Q: What is the target?

A: The C-terminal domain of FliG, a switch protein of the bacterial flagellar motor. The binder is a nanobody, numbered sequentially along its chain. Every structure and outcome here is computed, and none comes from a binding measurement.

Q: So these are the starting sequences.

Target: MTRVEESNSMTGNDASHEPEPASKAVVVVKVFDDLAKVDDEFLRQLSTRVHLIDLAYAFGYGDAALRDRLMSIVRPGLAEQMRSAIAMAKVSNERYPVDETVRTSRARVMDIAKRVLGDQV

Nanobody: QVQLVESGGGLVQAGGSLRLSCAASGSSISKYDVGWYRQAPGKQRDFLAVIAPGDITGYADSVKGRFTISRDNAKNTAYLQMNSLKVEDTAVYYCAAINREDLYGMYWGQGTQVTVSS

Predicted starting complex, target first:
Amino acid sequence: MTRVEESNSMTGNDASHEPEPASKAVVVVKVFDDLAKVDDEFLRQLSTRVHLIDLAYAFGYGDAALRDRLMSIVRPGLAEQMRSAIAMAKVSNERYPVDETVRTSRARVMDIAKRVLGDQV
Amino acid sequence: QVQLVESGGGLVQAGGSLRLSCAASGSSISKYDVGWYRQAPGKQRDFLAVIAPGDITGYADSVKGRFTISRDNAKNTAYLQMNSLKVEDTAVYYCAAINREDLYGMYWGQGTQVTVSS
């Protein structure tokens, strides 16, 4: 995928004059939340390269739909381990803010995601 | 790598108490988040309690006020004191450890059976 932002139509089949209607929408992965826009194969490849603890912290908070989507496409054993790690982390973070831990894990996930994208280009 | 071994399980009457131990080897327990979980047959493994570096503790709502997690760094061991036990507490109890700074996953003990009879 290239770095062009994805275009969405929210209503009807408006025939816009985009220069290349056969051009596929390109998902740009700049920030963690952009991972909600990538396809399942990208997420699956990502999940095989990211350590369990980073998967748990990066995907365990914030966007529940993204978390649930990831858990539905990985092996059930990994999903169970993520659930266990998230449960412990939620309670143990009273001293260490969840945002700091999540941000650190998401940075590592994004480093890996950009390399997976680079390998596909 | 840390290895964890649970002990202290057994048969106890409802209303009774048990203290479980989680002995660690291969690494100092003080740098890990250490938690207790339990699993009854046919159910998912449920989180119970955690002790984090600096002795910060937390509990699942289902066990607050009845269970207390602690650790003794000199013995490299974490504990779960379980009071006012109920038949519903019957399960295999597991300890687990996570180091947030490490790229390794979650480390688990083999479990210890707790059976609460009425």

Where is the site, and how does the nanobody meet it?

A: The site is mostly helical. The target's His51 to Tyr57 form one side, a helix bearing Ser84, Ala85 and Met88 forms another, and a loop continues from Val91 to Pro97. The nanobody's framework residues Tyr37, Phe47 and Trp108 lie along that helix, and CDR2 reaches the loop. In CDR3, Ile98 and Met106 make nonpolar contacts, while Arg100 and the backbone of Leu103 form hydrogen bonds. This design is the first template, the running best from which each trial is made.

Q: If we swap in the R100Y variant, does the binder hold onto the target any differently?

A: Yes, it is predicted to lose hold. Arg100 in CDR3 lies against the target's Tyr57 and hydrogen-bonds to Tyr57 and Ser92. Tyrosine rests on the target's Ile53 instead, and the binder's Ile98 loses contact with the target's Ala85. The ring apparently cannot make up for arginine's long polar reach.

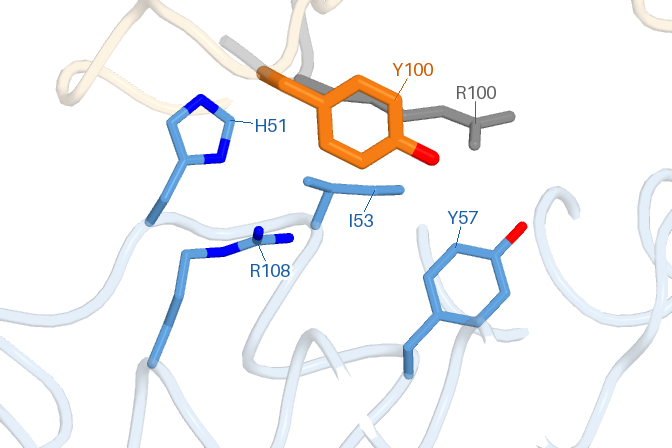
R100Y near the target's Ile53 and Tyr57, with the old binder overlaid on the new pose, the old side chain gray, the new one orange and target residues blue. Only one of the repeated predictions is pictured each time, with dashes for its possible hydrogen bonds; a bond that most other predictions lack is treated as absent in the text.

Q: Does the variant with D33N, G58Y and R100F hold on more tightly?

A: Seemingly not; its predicted grip loosens greatly, and it has no reliable placement. In the template, Asp33 in CDR1 and Gly58 in CDR2 only graze the target. Phenylalanine cannot form Arg100's side-chain hydrogen bonds, a plausible cost, though any of the mutations could contribute.

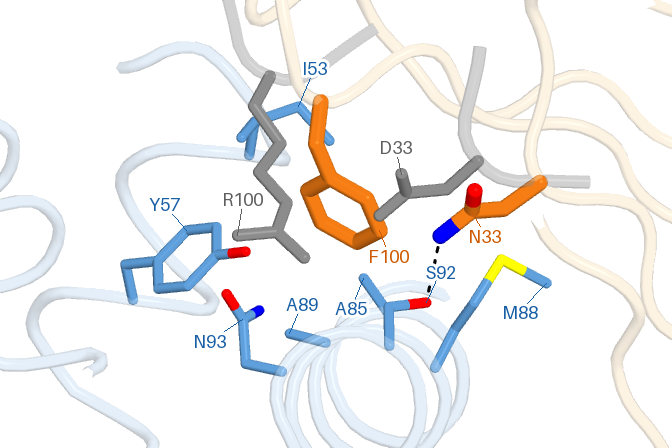
R100F and D33N with the target's Tyr57, Met88 and Ser92.

Q: Categorise R100P with L103F and M106G: affinity-enhancing, affinity-reducing or affinity-neutral.

A: Strongly affinity-reducing in the prediction, with the binding position left uncertain. These are all CDR3 contacts: Arg100 bonds to the target's Tyr57 and Ser92, Leu103 meets its His51, and Met106 covers its Leu52, Ser84 and Ala85. Proline restricts the backbone, phenylalanine adds bulk and glycine removes a side chain, but their effects cannot be separated.

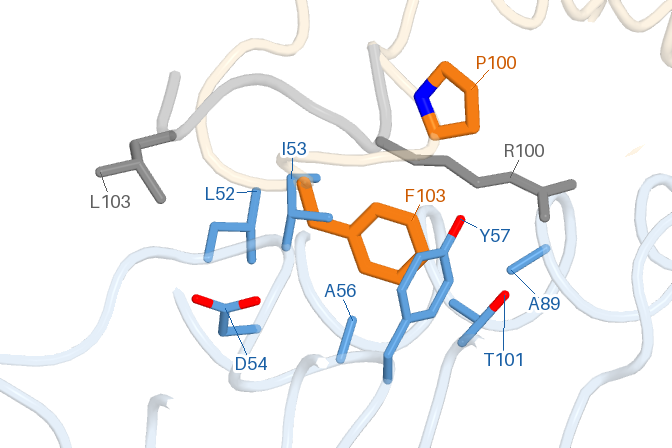
R100P and L103F overlaid on the template's pose, near the target's Ile53, Asp54 and Tyr57.

Q: What's the binding verdict on G58D?

A: Favorable: stronger predicted binding. Aspartate only brushes the target's Val91, as glycine does, so its own contacts don't explain the gain. Elsewhere, the binder's Arg100 gains hydrogen bonds to the target's backbone at Val91 and Tyr96, while Phe47 lets go of the target's Val91 and Ile56 of its Arg95. The benefit may come from this resettling. The G58D variant becomes the template.

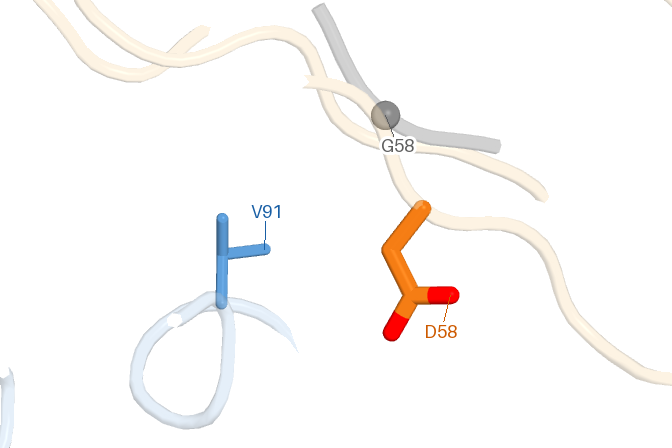
G58D beside the target's Val91.

Q: Is the combination of G54V, R100T and G105E neutral as far as binding goes?

A: No, it's predicted to be very detrimental, and no dependable pose emerges. The binder's Gly54 has no lasting contact, and Gly105 just skims the target's Ile53. Threonine is probably too short to reach Tyr57 and the target's loop as Arg100 does, and replacing the glycines may also strain the CDRs.

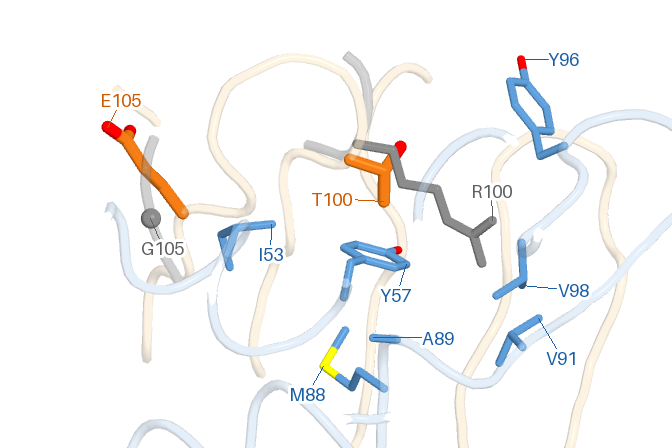
R100T and G105E overlaid on the template's pose, near the target's Ile53, Tyr57 and Tyr96.

Q: If we swap in A52F, N99T and M106L, does the hold change?

A: Yes, the predicted hold is far weaker, and the complex is too uncertain to read new contacts from. In the template, Ala52 in CDR2 rests on the target's Val91, Met106 covers its Ser84 and Ala85, and Asn99 makes no consistent contact. Either a bulky ring at 52 or a branched chain at 106 could spoil the fit.

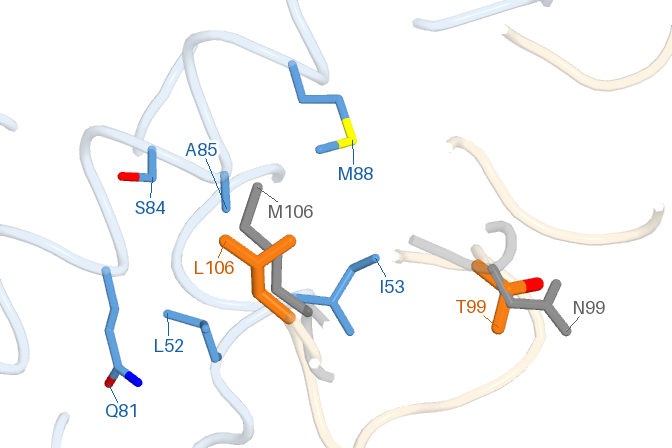
M106L and N99T with the target's Leu52, Ser84 and Ala85.

Q: Does the variant with M106L alone hold on more tightly?

A: Seemingly not; its modelled grip loosens sharply. Methionine lies snugly on the target's Ser84 and Ala85, whereas leucine makes only glancing contact with them and their neighbours. The binder's Ile56 also loses the target's Asn93, and Arg100 loses its bond to the Val91 backbone. Both side chains are hydrophobic, so shape is the likely difference: an unbranched, flexible chain can follow this helix surface. This mutation could suffice to explain the previous trial.

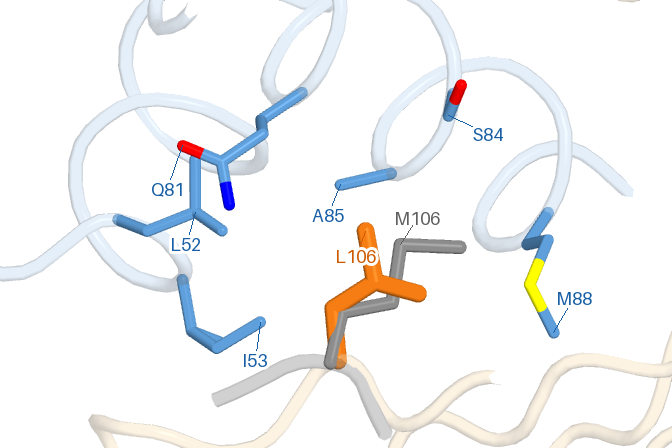
M106L beside the target's Ser84, Ala85 and Met88.

Q: How would you categorise G35I with P53A and R100Y?

A: As heavily affinity-reducing, by prediction, with no trustworthy docking. The binder's Gly35 sits at the edge of the target's Met88, where isoleucine may not fit, and Pro53 leans on the target's Tyr96. R100Y has already hurt the starting design by itself, but its share of this loss is unknown.

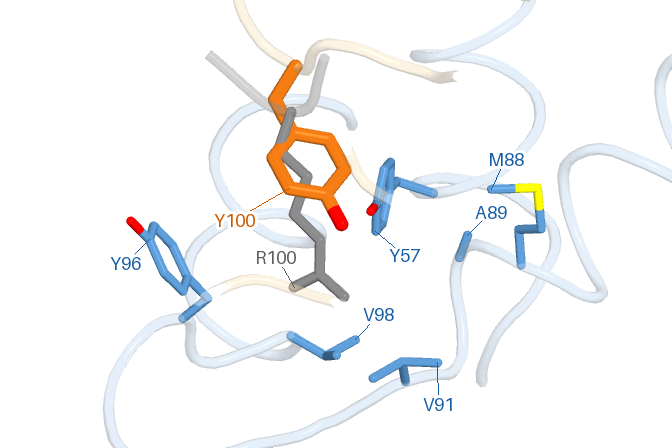
R100Y overlaid on the template's pose, near the target's Tyr57, Val91 and Tyr96.

Q: What's the verdict on D33T, A52N and Y104S together?

A: Favorable: binding is computed to be stronger. Thr33 settles against the target's Met88, which aspartate only grazes. Asn52 keeps alanine's contact with the target's Val91, hydrogen-bonds to its backbone and reaches Tyr96. Neither residue at binder position 104 touches the target steadily.

CDR3 shifts too. Ile98 trades the target's Ala85 for Ala89, and Arg100 gives up bonds to Tyr57 and the Val91 backbone while gaining one to the Pro97 backbone and contact with Thr101. A methyl group beside methionine and an amide beside exposed backbone both make chemical sense, but no single mutation can be credited. All three enter the template.

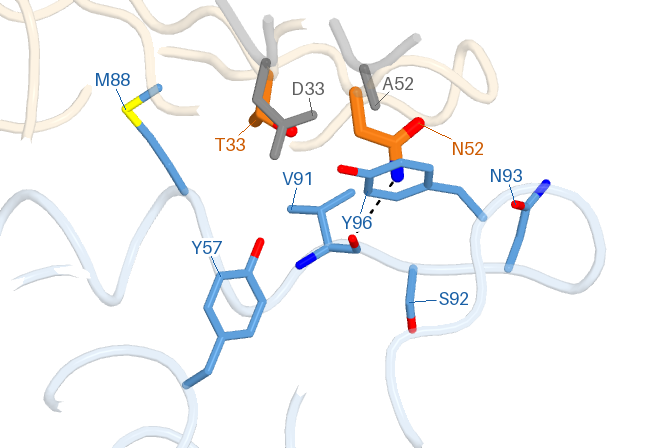
A52N and D33T with the target's Met88, Val91 and Tyr96.

Q: Is N52F a neutral change for binding?

A: No, the prediction is severely detrimental, and the binder finds no convincing position. Phenylalanine lacks the amide that bonds Asn52 to the target's Val91 backbone. Alanine lacks it too, yet docks in earlier templates, so the ring probably also crowds the space by the target's Val91 and Tyr96.

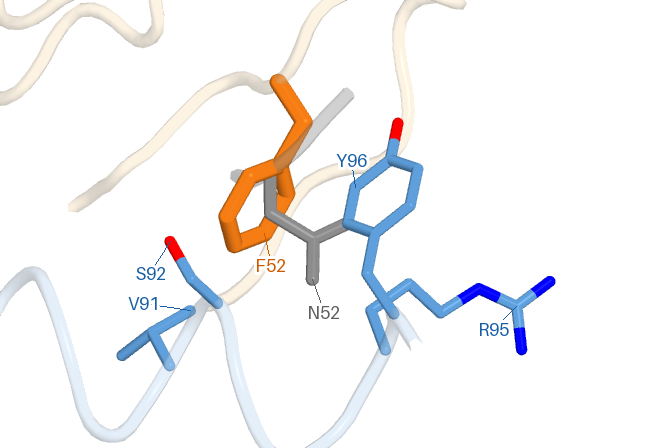
N52F beside the target's Val91 and Tyr96.

Q: If we swap in V50I, I56F and D102V, does the binder hold on any differently?

A: Yes, it is expected to lose much of its hold, with its placement unresolved. Val50 touches the target's Met88 and Val91, and Ile56 its Val91 and Asn93. Enlarging both may overfill the CDR2 contact. Asp102 has only a faint contact with the target's Ile53, but its replacement could matter too.

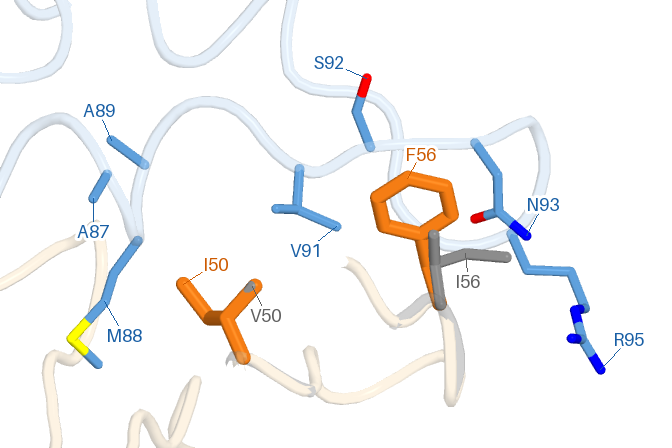
I56F and V50I overlaid on the template's pose, near the target's Met88, Val91 and Asn93.

Q: Does the variant with G35P, N52L and L103M grip more tightly?

A: Seemingly not; the predicted grip is much looser, and the pose is unreliable. Leucine cannot make Asn52's hydrogen bond, and proline could distort the strand at binder position 35. Methionine replaces Leu103, which nestles among the target's His51, Ile53, Asp54 and Arg108. Which matters most is unclear.

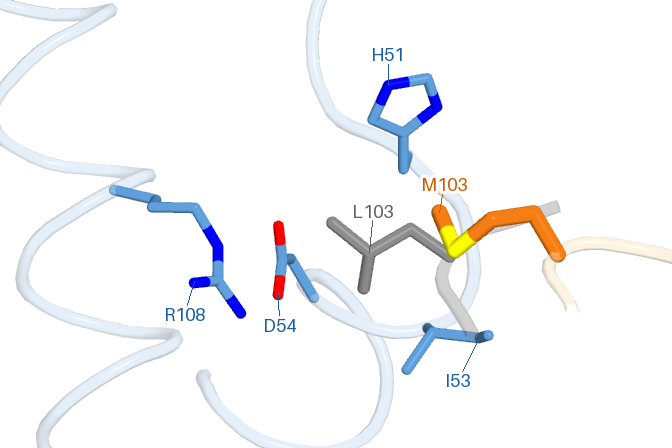
L103M with the target's His51, Ile53, Asp54 and Arg108.

Q: Categorise T33L by its effect on affinity.

A: Affinity-reducing, as modelled. Threonine and leucine both rest against the target's Met88, so the contacts don't account for the drop. A smaller, partly polar side chain may simply suit this CDR1 position better.

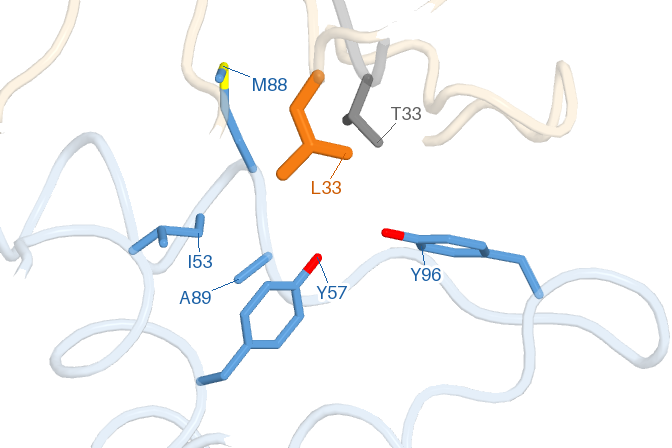
T33L near the target's Tyr57, Met88 and Tyr96.

Q: What's the binding verdict on P53T, A96Y and R100K?

A: Unfavorable: far weaker predicted binding, without a credible pose. Lysine keeps the positive charge but lacks the flat, branched tip that may let Arg100 bond to the target's Tyr96, Thr101 and Pro97 backbone together. The variant also removes the proline against the target's Tyr96 and puts a large ring near its Met88, so lysine cannot be singled out.

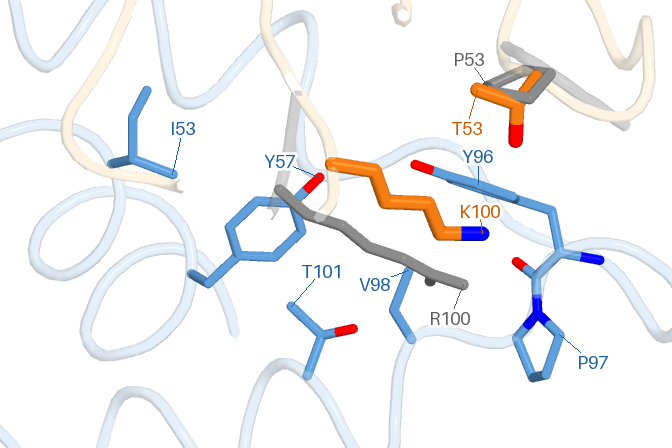
R100K and P53T overlaid on the template's pose, near the target's Tyr96, Pro97 and Thr101.

Q: Are V34F, N52T and L103M neutral in combination?

A: No, they're predicted to be highly detrimental. Phe34, like valine, hardly reaches the target's Met88. Thr52 only skims the target's Val91, losing asparagine's hydrogen bond and its contact with Tyr96. Met103 stays on the target's His51, Ile53 and Asp54 but loses the bond to His51 and the contact with Arg108. The binder's Arg45 and Arg100 also lose bonds to the target's Arg83 and Pro97, respectively, so the loosening appears widespread.

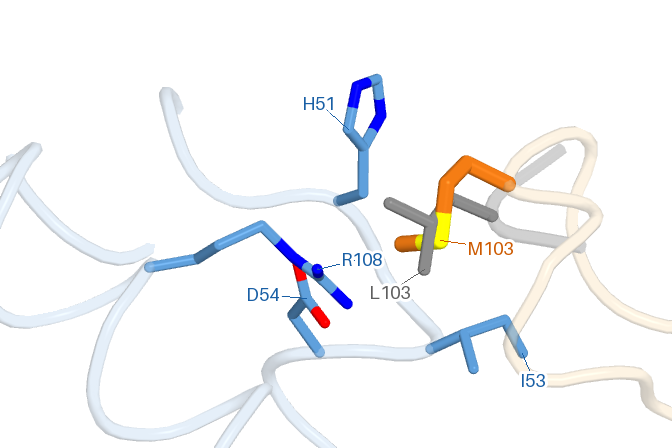
L103M among the target's His51, Ile53, Asp54 and Arg108.

Q: If we swap in G54E, R100G and G105V, is the hold any different?

A: Yes, it is predicted to be much weaker, and the binder docks differently. Arg100's side-chain network is gone, and Gly100 offers only a backbone hydrogen bond to the target's Ser92. Glu54 grazes the target's Arg95, as glycine does, and Val105 has no lasting contact. Losing arginine plausibly shifts the pose, though the replaced glycines may contribute.

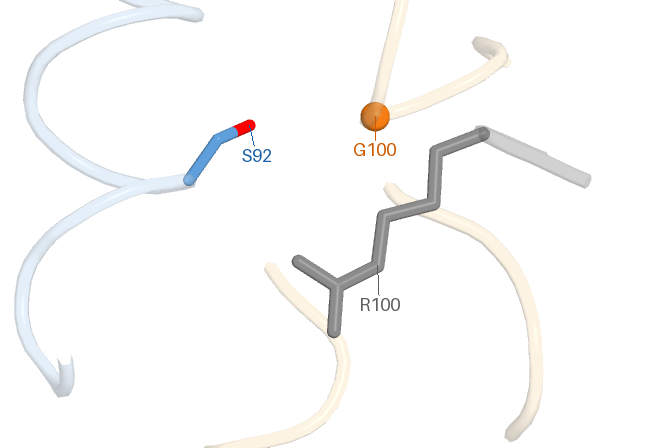
R100G near the target's Ser92, with the old binder overlaid on the new pose.

Q: Which design is best overall?

A: The one carrying G58D, D33T, A52N and Y104S. It is predicted to bind far better than the start, with a confidently modelled interface.

Its sequence: QVQLVESGGGLVQAGGSLRLSCAASGSSISKYTVGWYRQAPGKQRDFLAVINPGDITDYADSVKGRFTISRDNAKNTAYLQMNSLKVEDTAVYYCAAINREDLSGMYWGQGTQVTVSS

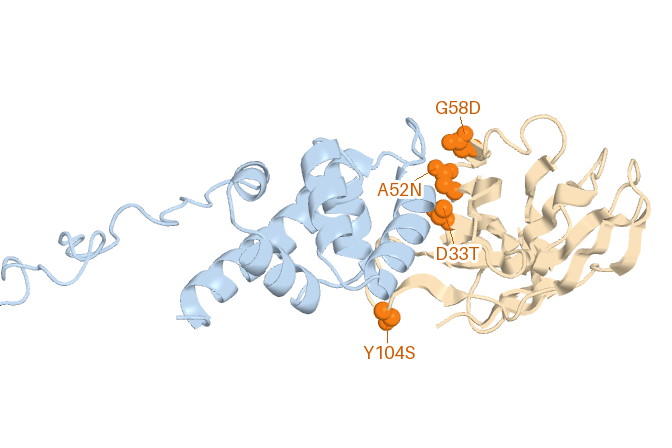
The whole final complex, with the target pale blue, the binder pale orange and the side chains that differ from the start as orange spheres.

Q: What does this target want from a binder?

A: The predictions favor close nonpolar cover of its helix around Ser84 and Met88, supplied by the binder's Tyr37, Val50, Ile98, Met106 and Trp108, with threonine preferred to leucine at 33. Hydrogen bonds surround that patch. Binder position 100 suits arginine, reaching the target's Tyr96, Pro97 and Thr101. Position 52 suits a compact amide facing the target's Val91 backbone, and Leu103 holds the His51 side. The framework's Gln44 and Arg45 bond to the target's Arg83. Aspartate at binder position 58 helps, apparently indirectly.

The clearest things to avoid are tyrosine at 100, phenylalanine at 52 and leucine at 106, each unfavorable alone. Every other variant replacing Arg100 also fares poorly, though always alongside other mutations. Throughout, the predictions favor close fit and well-placed hydrogen bonds over added hydrophobic bulk.